# Design review: a nanobody against a putative glutaredoxin

Target, a putative glutaredoxin from Metakinetoplastina: MNNALDPAKAPQFLDMMLRRNKMVMVSATYCQFCTKLKMLLIELKHRFVSLEIDIIPNGREVFAEVVGRTGVHTVPQVFLNGKYFGGYDELVAMYRAGHLSAEIERG

Starting nanobody (VHH): EVQLLESGGGEVQPGGSLRLSCAASGFTLRDYLNSWYRQAPGKQREWVSTIFADDRINYAESVKGRFTISRDNAKNTLYLQMSSLRAEDTAVYYCATFDPSDFNIFGGDSVYWGQGTLVTVKP

The two are predicted to dock like this:
């Protein structure tokens, strides 16, 4: 029931995930925009790891850590090479402009 | 019942300093993530700084070295000390708190906002 993570450990977990994976999406399973963005990235054949904050036991603390770093209170949030890359609107705008895959490969 | 009230805004010359305050009532700031945001006319709201419950601090790159966030738990008040102000710092500044235990992107309010205080840096 109560799935609180020690706050001192959420930064380490997030750092590990960002360090070990080129692209990480902070996501929730019930989020339509998260699903749409996953489908887009899959179609473009870009690998990513998703952190489903509504599923993992410490998801609330992990999301608080994300919000504290980016100032963004919504999902999805995509990190590329450990840096905030954008959310749904930003990545779709890059896609519509024809350079999303190039930005991901450059990063 | 839950309120965040910003104060301390005003007009200042470039290179000047201001201290913003955000008094919280109806809840305890220390229990949540506390942040400052700003919104310049015609632009999207921009994150400025965060102080965590355990006192760790993050700053947006554009304000590092010039702004200092702090919290006085006895007064239940969040502060933003701004120095070396520039014209591009002109904005309405908002304090905000985030409650991760209540997150729901579709139905709940995880973020409580103040009403804002205007900072104008004169040319």
């Amino acid at each position: 029931m109560n799935n609180a993570l020690d706050p001192a450990k959420a930064p380490q977990f997030l750092d590990m995930m960002l360090r070990r994976n080129k692209m990480v999406m902070v996501s929730a399973t019930y989020c339509q925009f998260c699903t749409k963005l996953k489908m887009l990235l899959i179609e473009l054949k870009h690998r990513f790891v998703s952190l489903e904050i509504d599923i993992i036991p410490n998801g609330r603390e992990v999301f608080a850590e994300v919000v504290g770093r980016t100032g963004v209170h919504t999902v999805p949030q995509v990190f590329l090479n450990g840096k905030y890359f954008g959310g749904y609107d930003e990545l779709v705008a890059m896609y519509r402009a024809g350079h999303l895959s190039a930005e991901i490969e450059r990063g | 019942e839950v309120q965040l009230l910003e104060s301390g805004g005003g007009e200042v010359q470039p290179g000047g300093s201001l201290r913003l305050s955000c008094a919280a009532s109806g809840f305890t700031l220390r229990d949540y993530l506390n942040s400052w945001y700003r919104q310049a006319p015609g632009k999207q709201r921009e994150w400025v700084s965060t102080i965590f419950a355990d006192d760790r601090i993050n700053y947006a790159e554009s304000v590092k070295g010039r702004f200092t966030i702090s919290r006085d738990n006895a007064k239940n008040t969040l502060y933003l000390q701004m120095s070396s102000l520039r014209a591009e710092d002109t904005a309405v500044y908002y304090c905000a708190t985030f409650d991760p235990s209540d997150f729901n992107i579709f139905g709940g309010d995880s973020v409580y906002w103040g009403q804002g205080t205007l900072v104008t840096v004169k040319p």

The site centers on the target's helix from R60 to T70 and the following loop, G71 to V75, with Y30, C31 and I53 alongside. In the starting nanobody, CDR1 and CDR2 cover the helix around target A64, E65 and G68. Framework residues Y37, W47 and W113 meet the helix end and the loop, while CDR3 reaches from the helix to target Y30.

Numbering is sequential along each chain and follows no antibody scheme. All substitutions are in the binder. The structures and binding outcomes are predictions, with no affinity measurements behind them.

## 1. L33->Y + F52->G

L33->Y + F52->G is predicted to weaken binding greatly relative to the start. Binder L33 originally rests against target A64 and G68, and binder F52 against target E65 and G68. The variant cannot be placed reliably. Tyrosine may crowd the helix while glycine leaves it uncovered, but their effects cannot be separated.

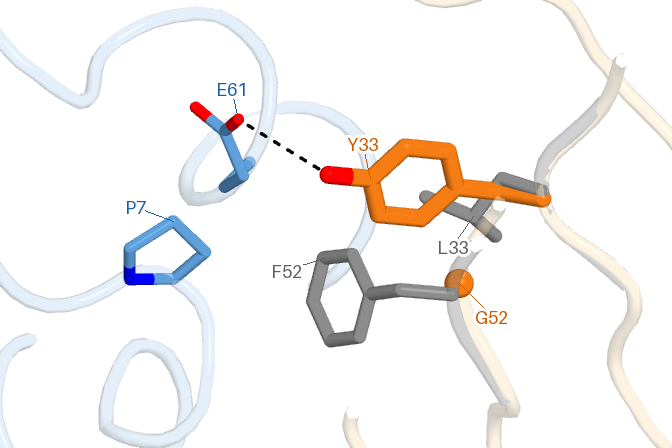
L33->Y + F52->G near target P7 and E61, with the old binder laid onto the new pose, old side chains gray, new ones orange and target residues blue. The close-ups each come from a single predicted structure, whose polar contacts are dashed; the text counts only contacts that most of the models share.

## 2. F98->M + P100->L

With F98->M + P100->L, predicted affinity falls sharply. In the starting CDR3, F98 sits among target F63, A64, V67 and H73, and P100 meets target R60 and A64. No dependable binding geometry remains. Both substitutions exchange a rigid ring for a flexible chain, and either or both could be responsible.

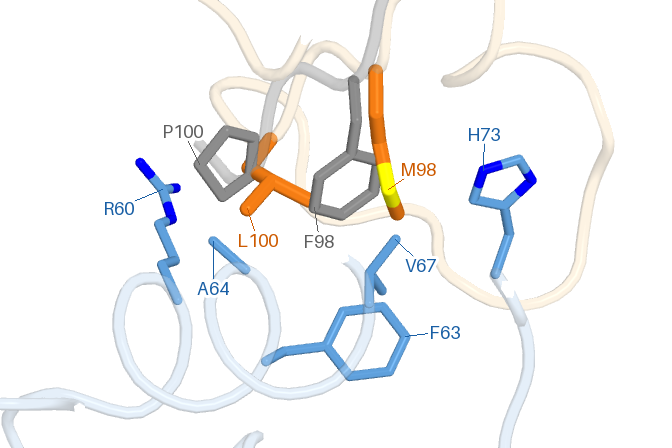
F98->M + P100->L with target R60, F63, A64, V67 and H73.

## 3. R56->S

The R56->S design is predicted to bind far more weakly. R56 in CDR2 forms a salt bridge with target E65, and with serine the binder's placement becomes uncertain. Serine is short and uncharged, which suggests that the charge pair helps anchor CDR2.

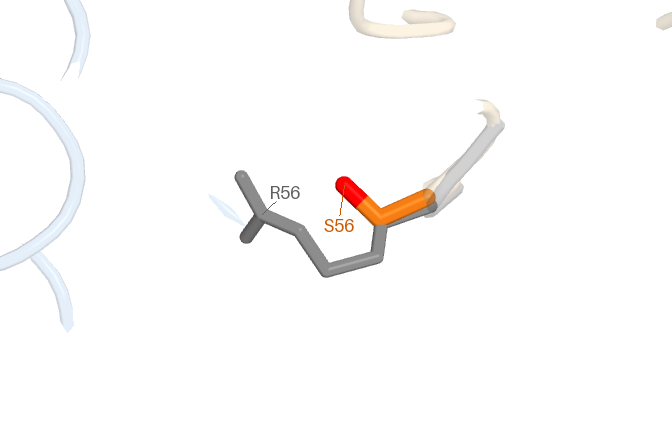
R56->S, with the old binder laid onto the new pose.

## 4. L33->T + F106->I

L33->T + F106->I brings a large decrease in predicted affinity. L33 in CDR1 covers target A64 and G68, while F106 in CDR3 lies against target Y30 and C31. Both replacements are smaller and branch near the backbone, but the new complex is too uncertain to show which matters.

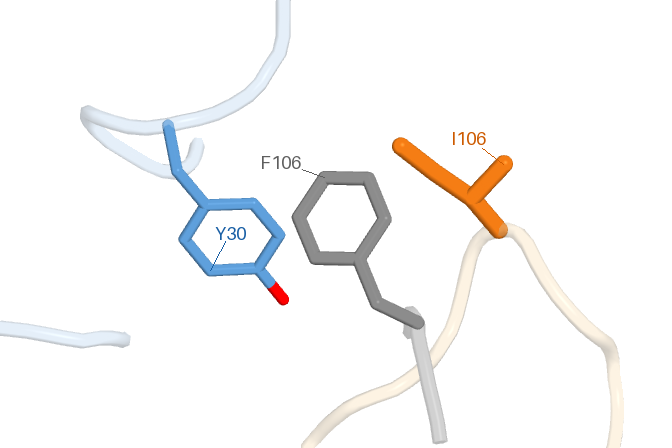
F106->I beside target Y30, with the old binder laid onto the new pose.

## 5. F98->N

On its own, F98->N is predicted to weaken binding severely. The CDR3 ring that lies among target F63, A64, V67 and H73 gives way to a small amide, and no clear binding mode emerges. This largely nonpolar patch probably offers asparagine little in return for shedding water. The start remains the best design so far.

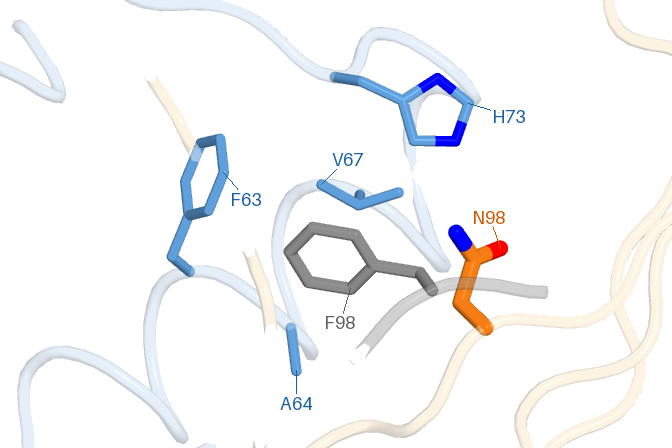
F98->N with target F63, A64, V67 and H73.

## 6. F106->T + S110->G

With F106->T + S110->G, both in CDR3, predicted affinity rises. Threonine gives up the phenylalanine's contacts with target Y30 and C31, and position 110 has no lasting contact before or after. Binder F103 also loses target R60. These contacts do not explain the gain, though a change in loop shape might. Both substitutions carry forward in the best design so far.

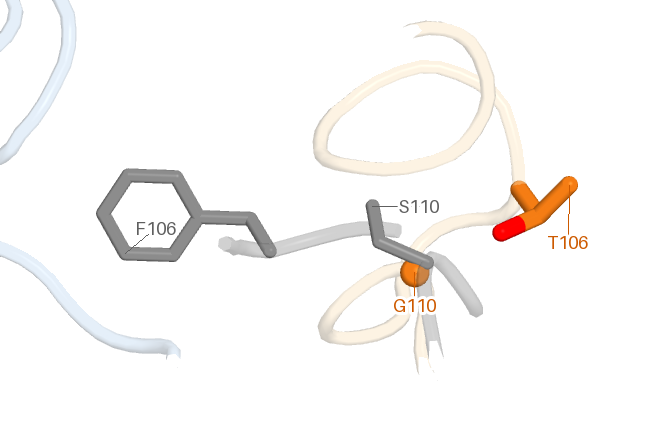
F106->T + S110->G, with the old binder laid onto the new pose.

## 7. P100->L

Adding P100->L to design 6 is predicted to weaken binding. This CDR3 position keeps its backbone hydrogen bond to target R60 and its contact with A64, but no longer nestles against the arginine. Binder F98 loses target A64, although binder F103 gains target R60 and binder I105 gains target I53 and F63. Proline's rigid turn may be worth more than these new contacts.

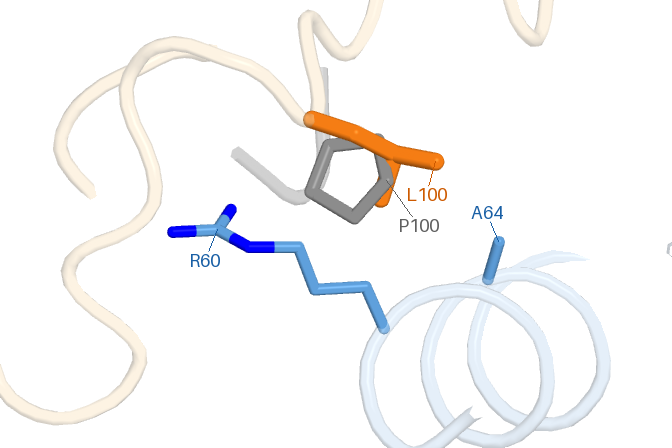
P100->L with target R60 and A64.

## 8. F52->L + F103->Y

The F52->L + F103->Y design is predicted to bind much more weakly than design 6. There, binder F52 covers target E65 and G68, and binder F103 meets target I53 and F63. The new arrangement is unresolved. Losing a flat ring over the helix could be costly, as could pushing a hydroxyl into a nonpolar patch.

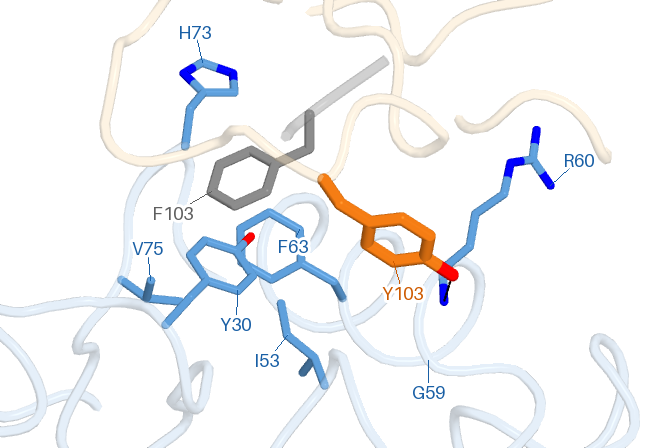
F103->Y amid target residues including Y30, I53, R60, F63 and H73.

## 9. F103->N

Predicted affinity decreases with F103->N. Where phenylalanine reaches from CDR3 to target I53 and F63, asparagine only grazes target Y30. Binder I105 picks up target F63, apparently without making up the loss. The patch seems to prefer a nonpolar partner at binder position 103.

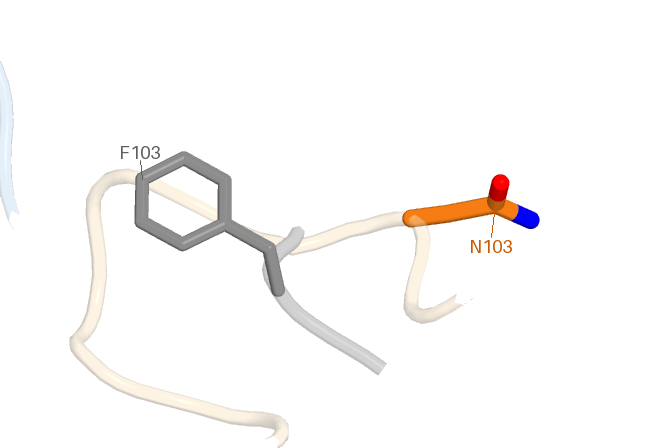
F103->N, with the old binder laid onto the new pose.

## 10. N104->S

N104->S leaves predicted affinity about the same. Neither side chain at this CDR3 position engages the target consistently, which may be why one small polar residue can replace another. Binder F103 loses target I53 at no evident cost. Design 6 stays the best design so far.

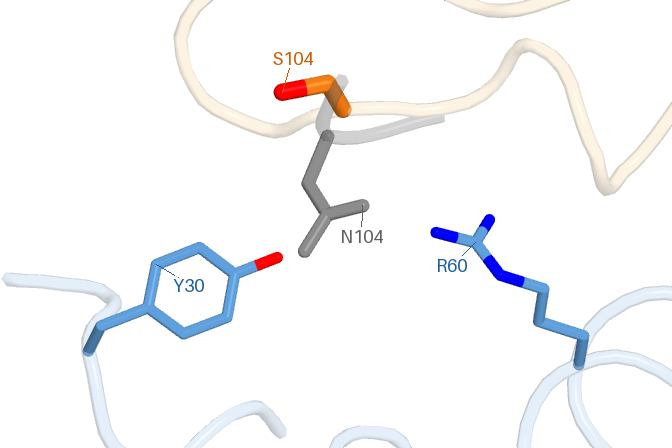
N104->S with target Y30 and R60.

## 11. L33->F + N104->S + D109->S

Together, L33->F + N104->S + D109->S are predicted to weaken binding greatly. Beforehand, binder L33 touches target G68, binder N104 has no stable partner, and binder D109 brushes target H73. Afterward, the contacts cannot be trusted. Since N104->S alone is neutral, suspicion falls on the other two, perhaps on a ring too bulky to sit beside the helix.

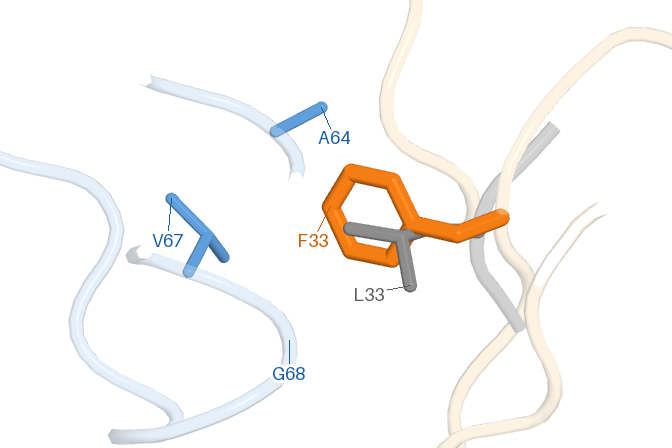
L33->F with target A64, V67 and G68.

## 12. I105->W + D109->S

With I105->W + D109->S, predicted affinity is essentially unchanged. Binder I105 has no persistent contact in design 6, whereas tryptophan reaches target Y30 and D54. Binder residue 109 skims target H73 either way. The added contacts bring no net benefit, and neither substitution is kept. Tolerance of D109->S here points toward L33->F as the problem in design 11.

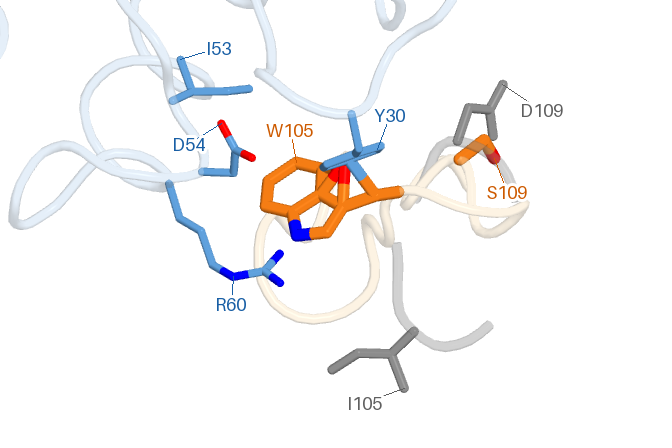
I105->W + D109->S with target Y30, I53, D54 and R60, the old binder laid onto the new pose.

## 13. L33->R

L33->R makes predicted affinity fall steeply. Leucine in CDR1 lies against target G68, while the arginine variant finds no well-defined position on the target. Glycine lets a partner come close to the helix backbone, probably leaving little room or compensation for a long, charged side chain.

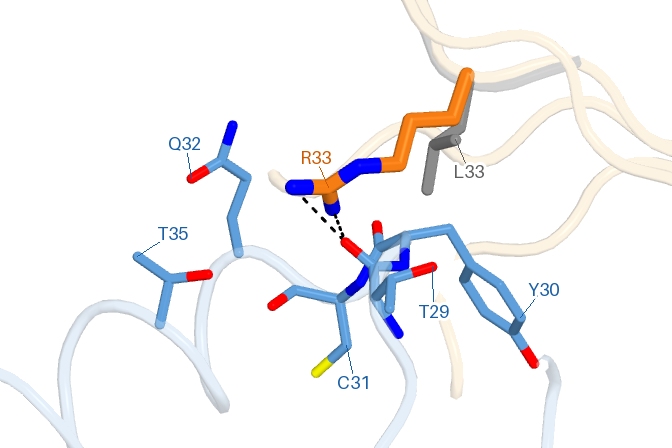
L33->R with target T29, Y30, C31, Q32 and T35, the old binder laid onto the new pose.

## 14. V111->L

The V111->L design is predicted to bind more weakly. Both side chains contact target H73 from the end of CDR3, but binder Y37 loses its hydrogen bond and close contact with that histidine. Binder N58 also loses its hydrogen bond to the target G68 backbone. The longer leucine may nudge the interface out of alignment, so valine stays.

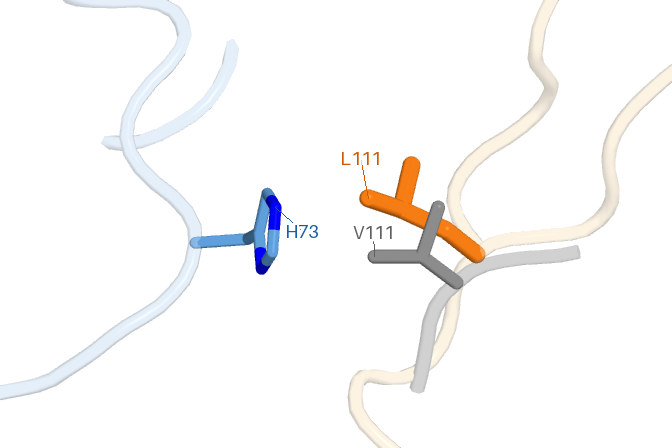
V111->L beside target H73.

## 15. T50->L + F103->N + N104->Y

For T50->L + F103->N + N104->Y, predicted affinity decreases sharply. T50 in CDR2 touches target G68 and hydrogen-bonds to its backbone, binder F103 meets target I53 and F63, and binder N104 has no regular partner. The variant's orientation is unreliable. F103->N is already unfavorable alone, and replacing threonine's hydroxyl with nonpolar bulk may add to the cost. A contribution from tyrosine cannot be excluded.

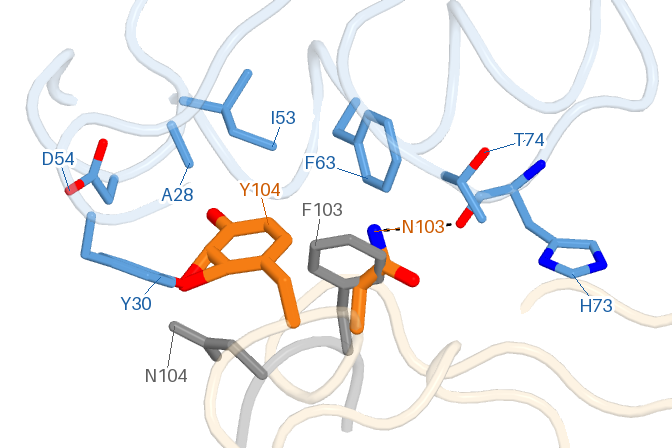
F103->N + N104->Y amid target residues including Y30, I53, F63 and H73.

## 16. F98->M + F103->L + G107->T

F98->M + F103->L + G107->T is predicted to strengthen binding greatly over design 6. Within CDR3, M98 keeps only target V67 from the ring's former contacts. Binder L103 retains target F63, exchanges target I53 for H73, and makes a backbone hydrogen bond to target R60. Binder T107 lightly touches target T74, where glycine had no lasting contact.

Nearby, binder P100 stops resting against target R60, while binder I105 settles onto target I53 and F63 and forms a backbone-to-backbone hydrogen bond with target V75. The loop appears to seat differently, with backbone bonds that could hold it in register. No single substitution can take the credit, though the result shows that the methionine also tried in design 2 is acceptable in this setting. All three carry forward.

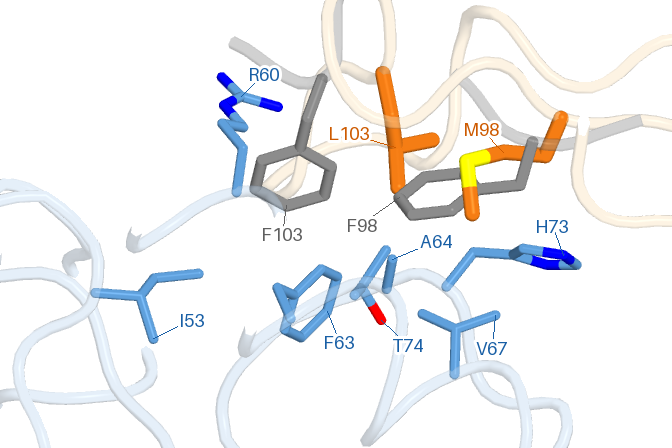
F98->M + F103->L with target I53, R60, F63, A64, V67, H73 and T74.

## 17. D55->G

The D55->G design is predicted to bind about as tightly as design 16. This CDR2 position makes no sustained target contact as either residue, so its charge appears dispensable. The substitution is not retained.

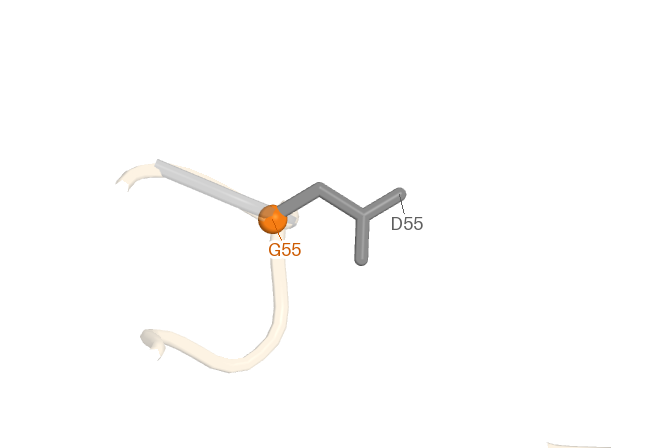
D55->G in close-up.

## 18. N34->M

With N34->M, predicted affinity increases over design 16. Neither residue at this CDR1 position holds a contact with the target, but binder M98 now reaches target A64. The benefit is probably indirect, perhaps through better packing within the nanobody that supports CDR3. This becomes the best design so far.

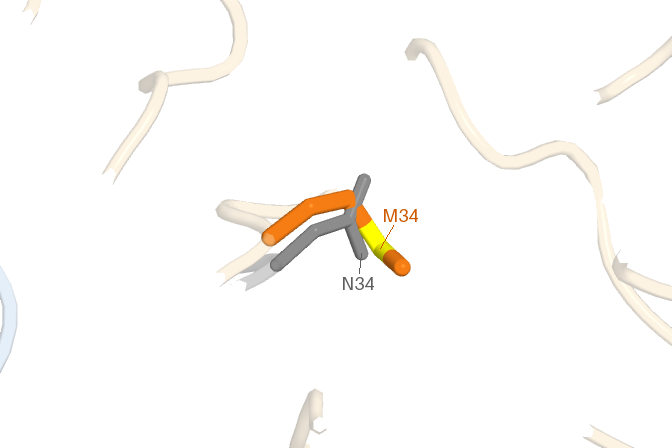
N34->M in close-up.

## 19. N58->D

N58->D is predicted to weaken binding drastically relative to design 18. N58 in CDR2 hydrogen-bonds to the backbone of target G68, and the aspartate variant has no convincing placement. Aspartate is similar in size, but its charged side chain cannot donate a hydrogen bond to a backbone carbonyl, a likely reason for the loss.

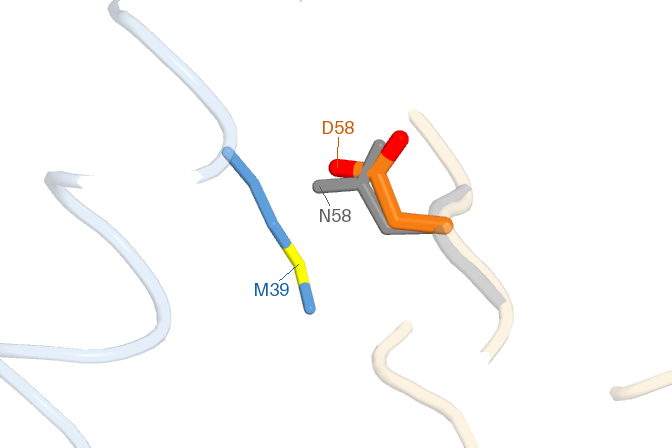
N58->D near target M39, with the old binder laid onto the new pose.

## The resulting design

Design 18 is the best overall and is predicted to bind far more tightly than the start, with a confidently modelled interface. It carries N34->M + F98->M + F103->L + F106->T + G107->T + S110->G.

Final sequence: EVQLLESGGGEVQPGGSLRLSCAASGFTLRDYLMSWYRQAPGKQREWVSTIFADDRINYAESVKGRFTISRDNAKNTLYLQMSSLRAEDTAVYYCATMDPSDLNITTGDGVYWGQGTLVTVKP

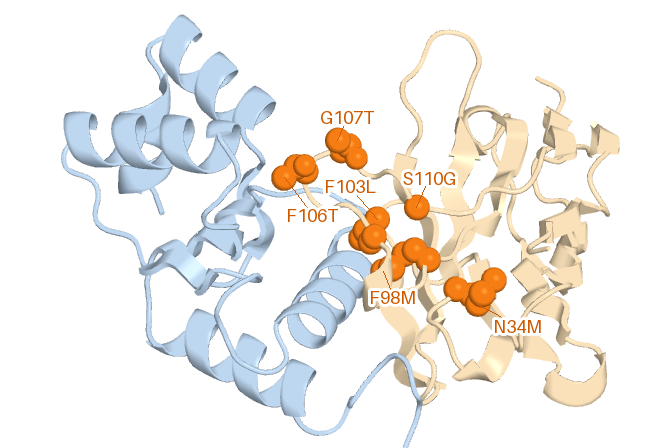
The whole final complex, with the target pale blue, the binder pale orange and side chains that differ from the start as orange spheres.

## What this target wants from a binder

Along the target helix, the predictions favor a close fit with specific polar anchors. Binder R56 supplies a positive charge for target E65, and binder N58 a neutral hydrogen-bond donor for the target G68 backbone. Leucine suits binder position 33, beside target A64. The binder's small hydroxyl-bearing T50 and aromatic F52 also look worth keeping, although neither is changed alone. Framework Y37, W47 and W113, all untested, cover the helix end and target H73, where the compact binder V111 is preferred to leucine.

In CDR3, the predictions favor proline at 100 and nonpolar side chains at 98 and 103, best as M98 and L103 together with T107. That combination brings binder I105 against target I53, F63 and V75, and the loop's backbone hydrogen-bonds to target R60 and V75. Binder T106, which meets target Y30 and C31 in the final model, is favored jointly with G110, and binder M34 appears to help from behind the interface.

The predictions argue against asparagine at binder 98 or 103, arginine and probably aromatic rings at 33, leucine at 100 or 111, serine at 56 and aspartate at 58.